# Side-chain replacements in an antibody Fv against a PqqD family protein

The target is a PqqD family protein from Actinomycetes.

Target sequence: MTPDSVPVPRLDVRFRNIRGQVLIARGEDALELTEAAAFVFRRIDGTRTVRRIGEELAAEYGIGADEAVTDAGDVLTHLAEAGFIGVEAPSS

Starting Fv, numbered sequentially along each chain: VH: QVELVQSGAEVKKPGESLKISCKGSGYNFKFATIGWVRQAPGKGLEWMGIIRLKVDHTRYSPSFQGQVTISADKSISTAYLQWSSLKASDTAMYYCARSDPVAPFLIFDYWGQGTLVTVSS VL: DIALTQPASVSGSPGQSITISCTGTSSVLGNKNLVSWYQQHPGKAPKLMIYEVSKRPSGVSNRFSGSKSGNTASLTISGLQAEDEADYYCSSLAGDTNNLVFGGGTKLTVL

Here is the predicted structure of the unmutated complex.
Amino acid sequence: MTPDSVPVPRLDVRFRNIRGQVLIARGEDALELTEAAAFVFRRIDGTRTVRRIGEELAAEYGIGADEAVTDAGDVLTHLAEAGFIGVEAPSS
Amino acid sequence: QVELVQSGAEVKKPGESLKISCKGSGYNFKFATIGWVRQAPGKGLEWMGIIRLKVDHTRYSPSFQGQVTISADKSISTAYLQWSSLKASDTAMYYCARSDPVAPFLIFDYWGQGTLVTVSS
Amino acid sequence: DIALTQPASVSGSPGQSITISCTGTSSVLGNKNLVSWYQQHPGKAPKLMIYEVSKRPSGVSNRFSGSKSGNTASLTISGLQAEDEADYYCSSLAGDTNNLVFGGGTKLTVL
């Protein structure tokens, strides 16, 4: 994903908080998330860009925006490739 | 049962090349980030860099940029750390460590056992 | 330059509580919820004890706790035991580079 990419939520993904452990699940696949990764996941709404999610992450964690955009992009890329989120197709 | 198994100890002379390995099991290797950490004898931990295995993207600490190469072979779930020309100052313990892809900010939850590299003339 | 400063050593007796500090600038520790602590026994790999300031991985004793106030993070070990004798490293990200920074390490001695 690039900073201008728009991640899209998937309706078949469940989000659970079990005794402070954050999990997301889709079918038989599950991933445990840290609080920072869960923050990124919860910002996905089909309208926020990776850049905007990263800027919100930077504000929440007090880090530089450019680095936070990179971190958010890395998390979102992994989630998309693991099938937990979608990515809006680029216009052509 | 996440496990990272590193290649064995190495004794080398200055100017020789070296490639050490870190093989992962018990998790989906292609989604992890593998970091390399150096510990000189009697010294602390130093972060050297990472590889994001899905996209083969590497990032180095400024202190190690151009000094080493980080790479991977996903078909055998293995990351590598490589020198083209070793120096005596490269004598250290080298650890690989995993950062879960959904744990940003380089949180290393599992570590290899370490590879001791000794470089002496 | 970006550094995390730890005391070189701390000591305590069995059953006591001890605290190890980790001090940095706002650029390293102002990045809330990003402090980790690692335990390293001699000749062994580091082990993650605390992440995101105060979270414990599964399998880590609740005798280990973490906190942060201002530019200082702290690891507290309660009910000190002989096996807690080890080196302890804090880590965080440099706020402008995402580079990982380790503290210099603290040797805990159990007397």
């Amino acid at each position: 994903m690039t900073p201008d990419s728009v991640p899209v939520p998937r309706l078949d993904v469940r989000f659970r908080n079990i005794r402070g452990q954050v999990l997301i699940a889709r079918g038989e696949d599950a991933l445990e998330l840290t609080e920072a990764a869960a923050f990124v996941f919860r910002r996905i709404d089909g309208t926020r860009t990776v850049r905007r999610i990263g800027e919100e992450l930077a504000a929440e964690y007090g880090i530089g925006a450019d680095e936070a955009v990179t971190d958010a992009g890395d998390v979102l890329t992994h989630l998309a490739e693991a099938g937990f989120i979608g990515v809006e197709a680029p216009s052509s | 049962q996440v496990e990272l198994v590193q290649s064995g100890a190495e004794v080398k002379k200055p100017g020789e090349s070296l490639k050490i390995s870190c093989k992962g099991s018990g998790y989906n290797f292609k989604f992890a980030t593998i970091g390399w950490v150096r510990q000189a004898p009697g010294k602390g931990l130093e972060w050297m860099g990472i590889i994001r295995l899905k996209v083969d993207h590497t990032r180095y600490s400024p202190s190690f940029q151009g000094q080493v190469t980080i790479s991977a072979d996903k078909s055998i779930s293995t990351a590598y750390l490589q020198w083209s020309s070793l120096k005596a100052s490269d004598t250290a313990m080298y650890y690989c460590a995993r950062s879960d892809p959904v744990a940003p900010f380089l949180i290393f939850d599992y570590w290899g056992q370490g590879t001791l590299v000794t470089v002496s003339s | 330059d970006i550094a995390l400063t730890q005391p070189a050593s701390v000591s305590g007796s069995p059953g006591q509580s001890i605290t190890i500090s980790c001090t940095g600038t706002s650029s390293v520790l102002g990045n809330k919820n990003l402090v980790s602590w690692y335990q390293q026994h001699p000749g062994k790999a580091p082990k993650l004890m605390i992440y995101e300031v105060s979270k414990r991985p599964s399998g880590v004793s609740n005798r280990f706790s973490g906190s942060k106030s201002g530019n200082t993070a702290s690891l507290t070990i309660s009910g000190l035991q002989a096996e807690d004798e080890a080196d302890y490293y804090c880590s965080s990200l440099a706020g402008d580079t995402n580079n990982l920074v380790f503290g210099g390490g603290t040797k805990l001695t159990v007397l």

All structures and effects here come from a model's predictions of the interface, with nothing measured in a lab.

## Step 1: VH P104K

Problem: VH Pro104, in CDR-H3, rests against the target's Ala36, Ala37, Asp71 and Val75. What does lysine do here?

Solution: Predicted affinity decreases sharply, and the starting design remains the baseline. The model cannot place the variant reliably. A long, charged side chain probably fits poorly in this largely nonpolar spot, even with Asp71 nearby.

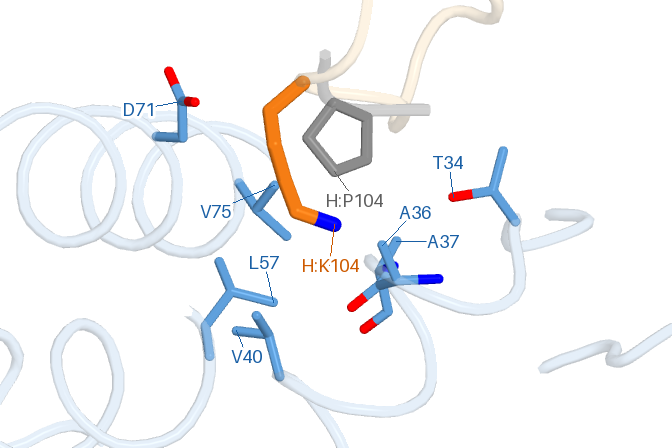
VH P104K, with the old side chain gray, the new one orange, and target residues including Ala36, Asp71 and Val75 blue. Dashes in these pictures mark polar contacts in a single prediction; only those that persist from model to model count as bonds in the text.

## Step 2: VH F105D

Problem: VH Phe105, in CDR-H3, contacts target Ala36, Leu57, Ile63 and Asp71. How does aspartate compare?

Solution: It underperforms badly in silico and is dropped. No dependable binding arrangement emerges. The replacement likely gives up hydrophobic packing while bringing a negative charge close to Asp71.

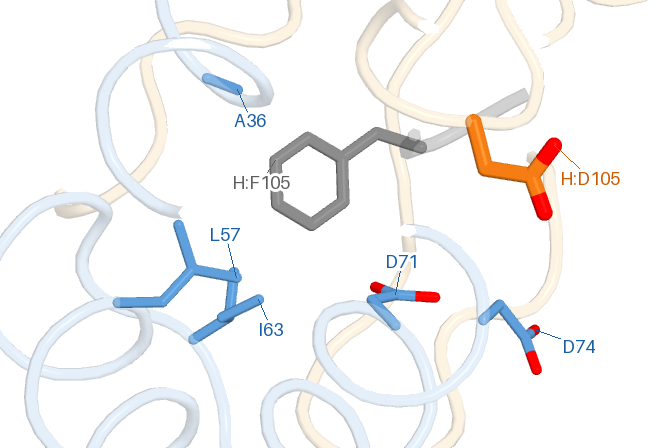
VH F105D, overlaid on the baseline pose, with target Ala36, Leu57, Ile63 and Asp71.

## Step 3: VL T97V

Problem: VL Thr97, in CDR-L3, only grazes target Glu67. What follows when valine swaps its hydroxyl for a methyl?

Solution: Predicted binding is reduced, so the baseline stands. The variant's position on the target is uncertain, and the faint original contact does not explain the loss.

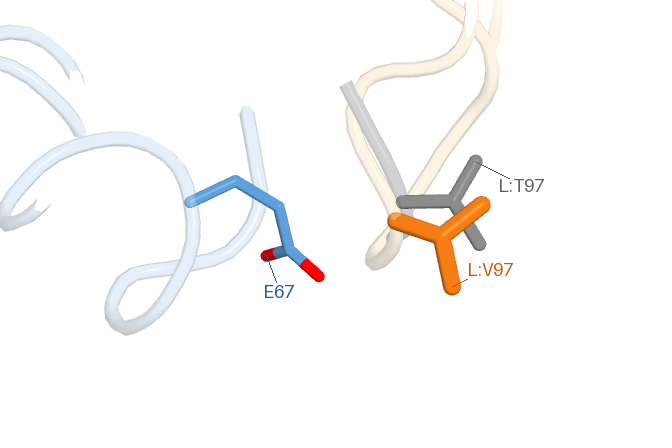
VL T97V, overlaid on the baseline pose, with target Glu67.

## Step 4: VL N33E

Problem: VL Asn33, in CDR-L1, lies against target Tyr61. How does glutamate fare?

Solution: Predicted affinity increases, and N33E enters the baseline. Glutamate touches the same tyrosine and finds no new partner, so the contacts leave the gain unexplained.

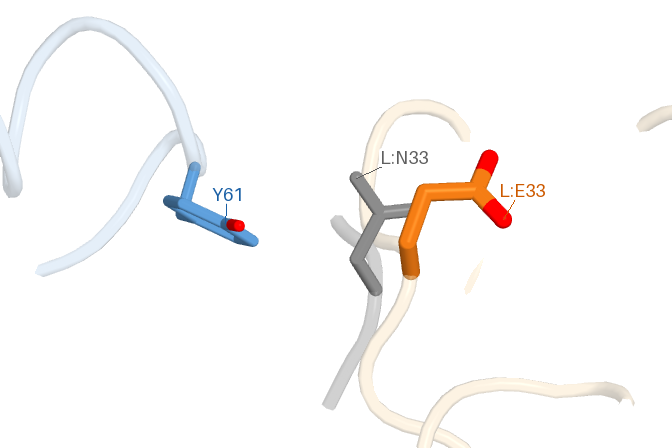
VL N33E beside target Tyr61.

## Step 5: VL T97A

Problem: VL Thr97 still just brushes target Glu67. What is the effect of alanine?

Solution: This replacement is expected to help and is carried forward. Alanine hardly touches Glu67 either, but neighboring VL Asn98 gains contact with target Gly64. Any benefit may be indirect, arising from how the loop settles in this design.

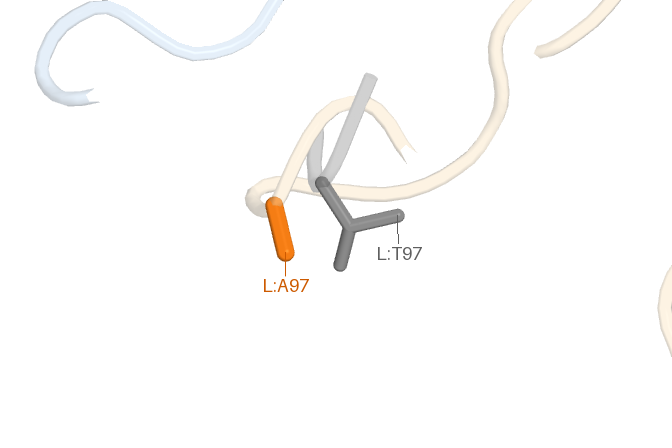
VL T97A, with no target residue near enough to draw.

## Step 6: VL D96G

Problem: VL Asp96, in CDR-L3, makes only glancing contact with target Gly64. What happens with glycine?

Solution: Predicted binding is greatly reduced, and aspartate stays. The glancing contact persists, but others shift: VL Lys32 hydrogen-bonds to the backbone of target Gly62, VL Leu34 meets target Ile63, and VH Pro104 loses target Ala36. These shifts do not clearly account for so large a loss. Glycine may loosen a loop that aspartate helps to shape.

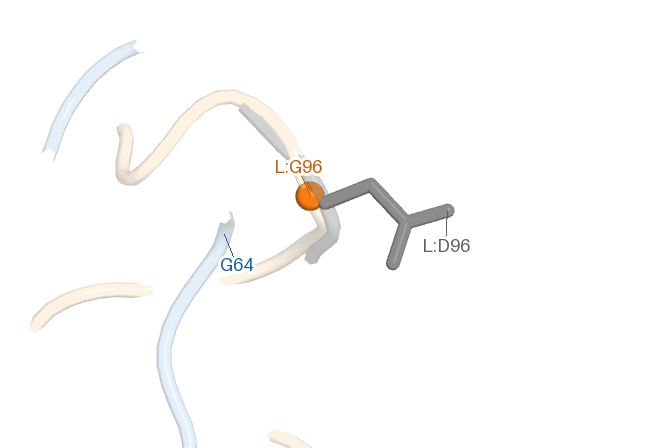
VL D96G beside target Gly64.

## Step 7: VH P104Y

Problem: VH Pro104 sits among target Ala36, Ala37, Asp71 and Val75. How does tyrosine perform there?

Solution: It is expected to hurt severely and is set aside. The model finds no convincing complex. Since lysine also fares badly, this site between helices probably favors proline's compact ring, its backbone constraint, or both.

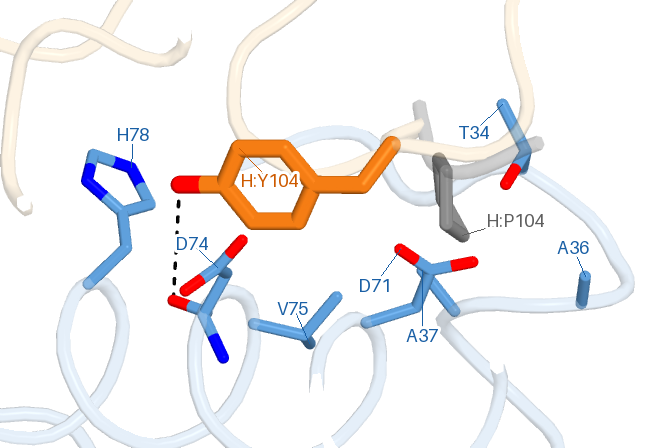
VH P104Y with target Ala36, Ala37, Asp71, Val75 and His78.

## Step 8: VH F105Y

Problem: In the baseline, VH Phe105 touches target Ala36, Leu57, Tyr61, Ile63 and Asp71. What does tyrosine's added hydroxyl do?

Solution: Predicted affinity decreases steeply, so phenylalanine is retained. The variant has no reliable docking position. A hydroxyl is costly to bury without a hydrogen-bond partner, and this pocket may lack either the partner or the room.

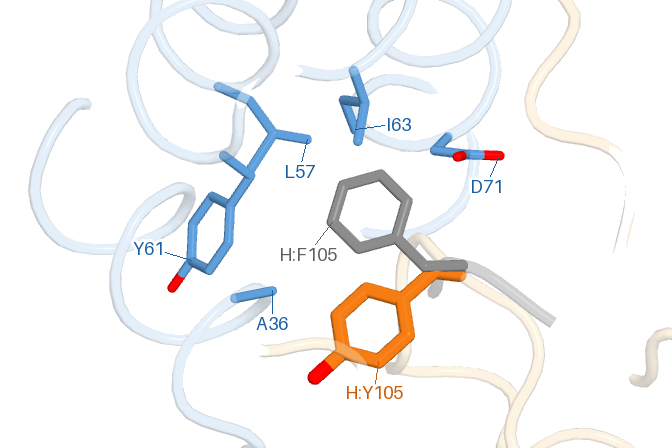
VH F105Y with target Ala36, Leu57, Tyr61, Ile63 and Asp71.

## Step 9: VH V102D

Problem: VH Val102, in CDR-H3, contacts target Leu33 and His78, and its backbone hydrogen-bonds to target Thr34. What comes of aspartate here?

Solution: The variant underperforms by a wide margin in silico, and the baseline holds. Its bound structure cannot be predicted with confidence. Stripping water from a carboxylate to set it against Leu33 is probably too costly.

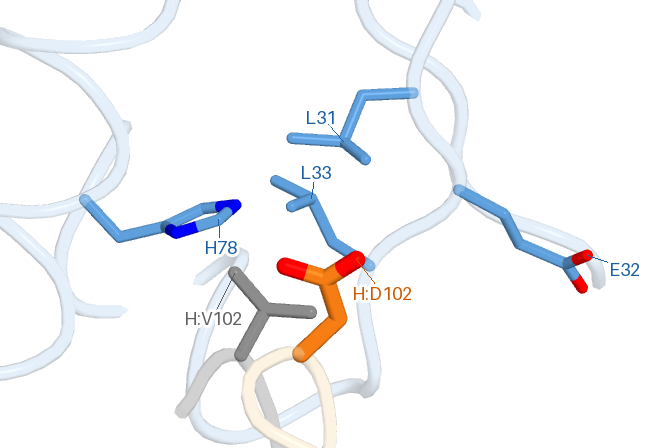
VH V102D, overlaid on the baseline pose, with target Leu31, Glu32, Leu33 and His78.

## Step 10: VH V102L

Problem: VH Val102 has the same target partners, Leu33, His78 and Thr34. What comes of leucine?

Solution: Predicted binding is improved, and V102L joins the baseline. Leucine keeps those partners, adds a backbone-to-backbone hydrogen bond with Thr34, and reaches target Leu31 and Leu79. The longer nonpolar side chain appears to fill a hydrophobic patch between strand and helix more fully.

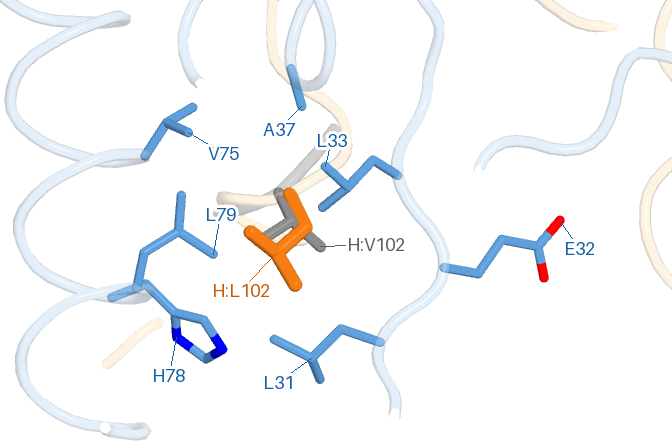
VH V102L with target Leu31, Leu33, Val75, His78 and Leu79.

## Step 11: VH R59N

Problem: VH Arg59, in CDR-H2, lies against target Glu67 and forms a salt bridge with it. How does asparagine compare?

Solution: It gives a far poorer predicted binder, so arginine remains. No trustworthy pose results. Short and neutral, asparagine cannot form the salt bridge, which likely helps hold the Fv on this acidic helix.

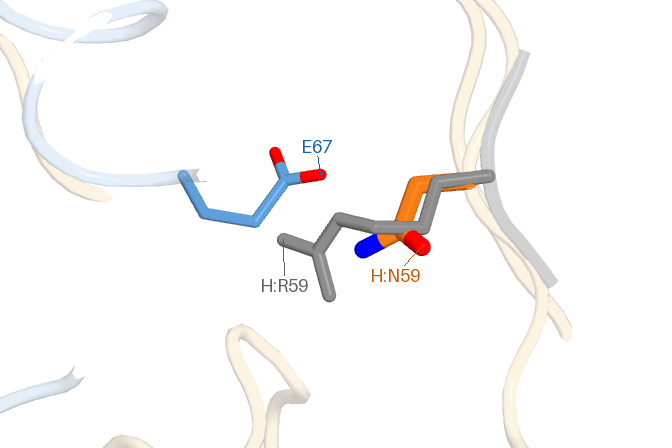
VH R59N, overlaid on the baseline pose, with target Glu67.

## Step 12: VH K54R

Problem: VH Lys54, in CDR-H2, touches target Thr77 and forms a salt bridge with target Glu81. What does arginine, with the same charge, do?

Solution: It outperforms the baseline in silico and is adopted. On the target, arginine pairs with Asp74 instead, lies along Gly73, Asp74 and Thr77, and hydrogen-bonds to the backbones of Met1 and Thr70. VH Phe31 also trades target His78 for Thr77. The broad guanidinium group probably helps by engaging more partners than lysine's amine can.

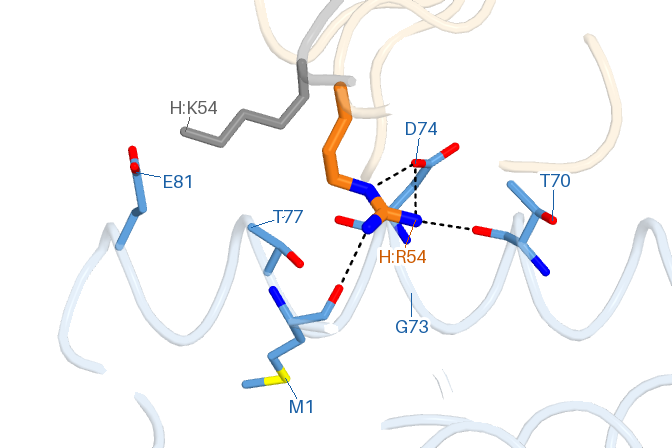
VH K54R with target Met1, Thr70, Gly73, Asp74, Thr77 and Glu81.

## Step 13: VH F29L

Problem: VH Phe29, in CDR-H1, has no consistent contact with the target. What is the effect of leucine?

Solution: Predicted binding is essentially unchanged, and the baseline keeps phenylalanine. Leucine has no lasting target contact either, which may explain the tolerance. VH Lys30 gains a salt bridge to target Glu81 without evident benefit.

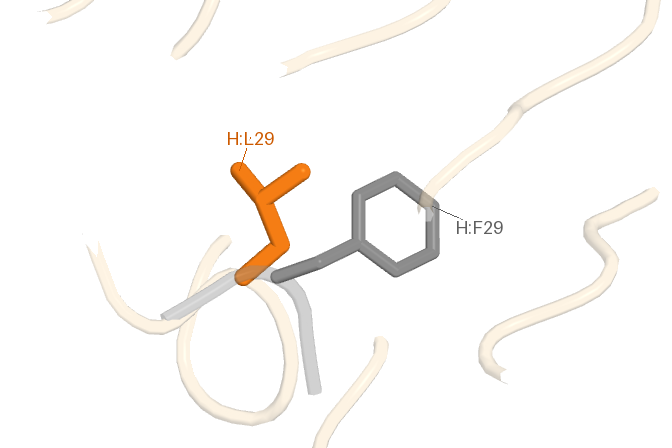
VH F29L, with no target residue within drawing range.

## Step 14: VL A97T

Problem: VL Ala97 skims target Glu67. What happens if threonine returns?

Solution: Predicted affinity stays about level, and alanine is kept. Threonine likewise only skims Glu67. Alanine's advantage in step 5 may therefore depend on the rest of the design, which now includes VH V102L and K54R.

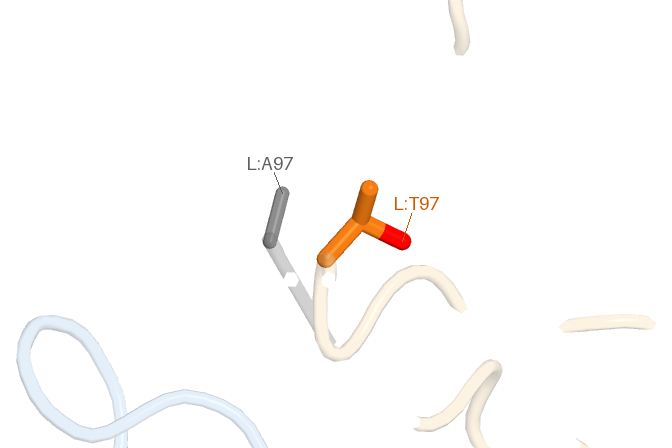
VL A97T, with no target residue close enough to show.

## Step 15: VH P101Y

Problem: VH Pro101, in CDR-H3, leans on target Asp74 and His78. How does tyrosine fare?

Solution: The two perform about equally in silico, so proline stays. Tyrosine keeps Asp74 but loses His78, while VL Lys32 picks up target Tyr61. This position seems less confined than VH Pro104.

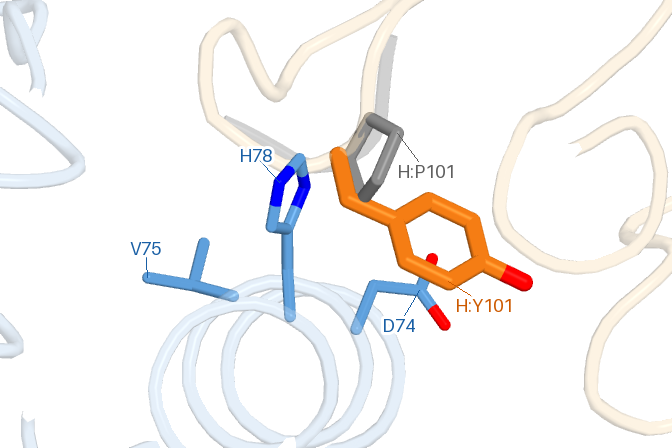
VH P101Y with target Asp74, Val75 and His78.

## The design with VH V102L and K54R, and VL N33E and T97A

The best design of the series is the baseline set in step 12. It is a far better predicted binder than the start, and its interface is modelled with confidence.

Final sequence: VH: QVELVQSGAEVKKPGESLKISCKGSGYNFKFATIGWVRQAPGKGLEWMGIIRLRVDHTRYSPSFQGQVTISADKSISTAYLQWSSLKASDTAMYYCARSDPLAPFLIFDYWGQGTLVTVSS VL: DIALTQPASVSGSPGQSITISCTGTSSVLGNKELVSWYQQHPGKAPKLMIYEVSKRPSGVSNRFSGSKSGNTASLTISGLQAEDEADYYCSSLAGDANNLVFGGGTKLTVL

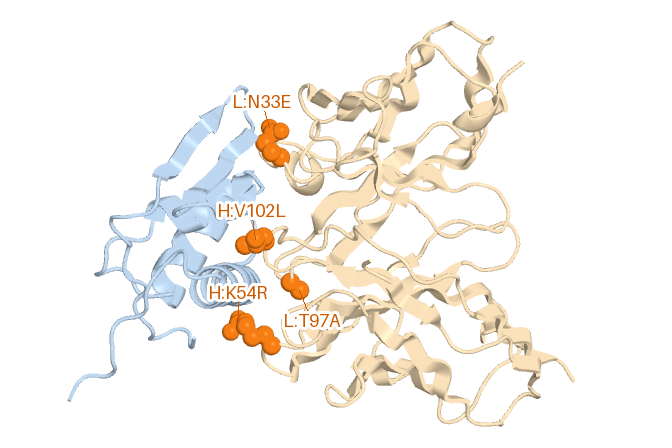
The whole final complex, with the target pale blue, the binder pale orange, and side chains that differ from the start as orange spheres.

## What this target wants from a binder

The predictions favor a nonpolar CDR-H3 core with closely fitted shapes. VH Leu102 reaches the target's Leu31, Leu33 and Leu79, compact VH Pro104 sits against target Ala36 and Val75, and VH Phe105 lies among target Leu57, Tyr61 and Ile63.

Beside that core, they favor CDR-H2 arginines facing the acidic helix. VH Arg59 pairs with target Glu67, and VH Arg54 with target Asp74. VH Arg52, never varied here, forms salt bridges with both and with target Asp71. In VL, glutamate is preferred to asparagine at 33 for unclear reasons, and alanine at 97 matches or beats threonine.

The predictions disfavor aspartate at VH 102 or 105, lysine at VH 104, tyrosine at VH 104 or 105, and asparagine at VH 59. They also disfavor glycine at VL 96 and valine at VL 97, so a position with little target contact is not necessarily free to change.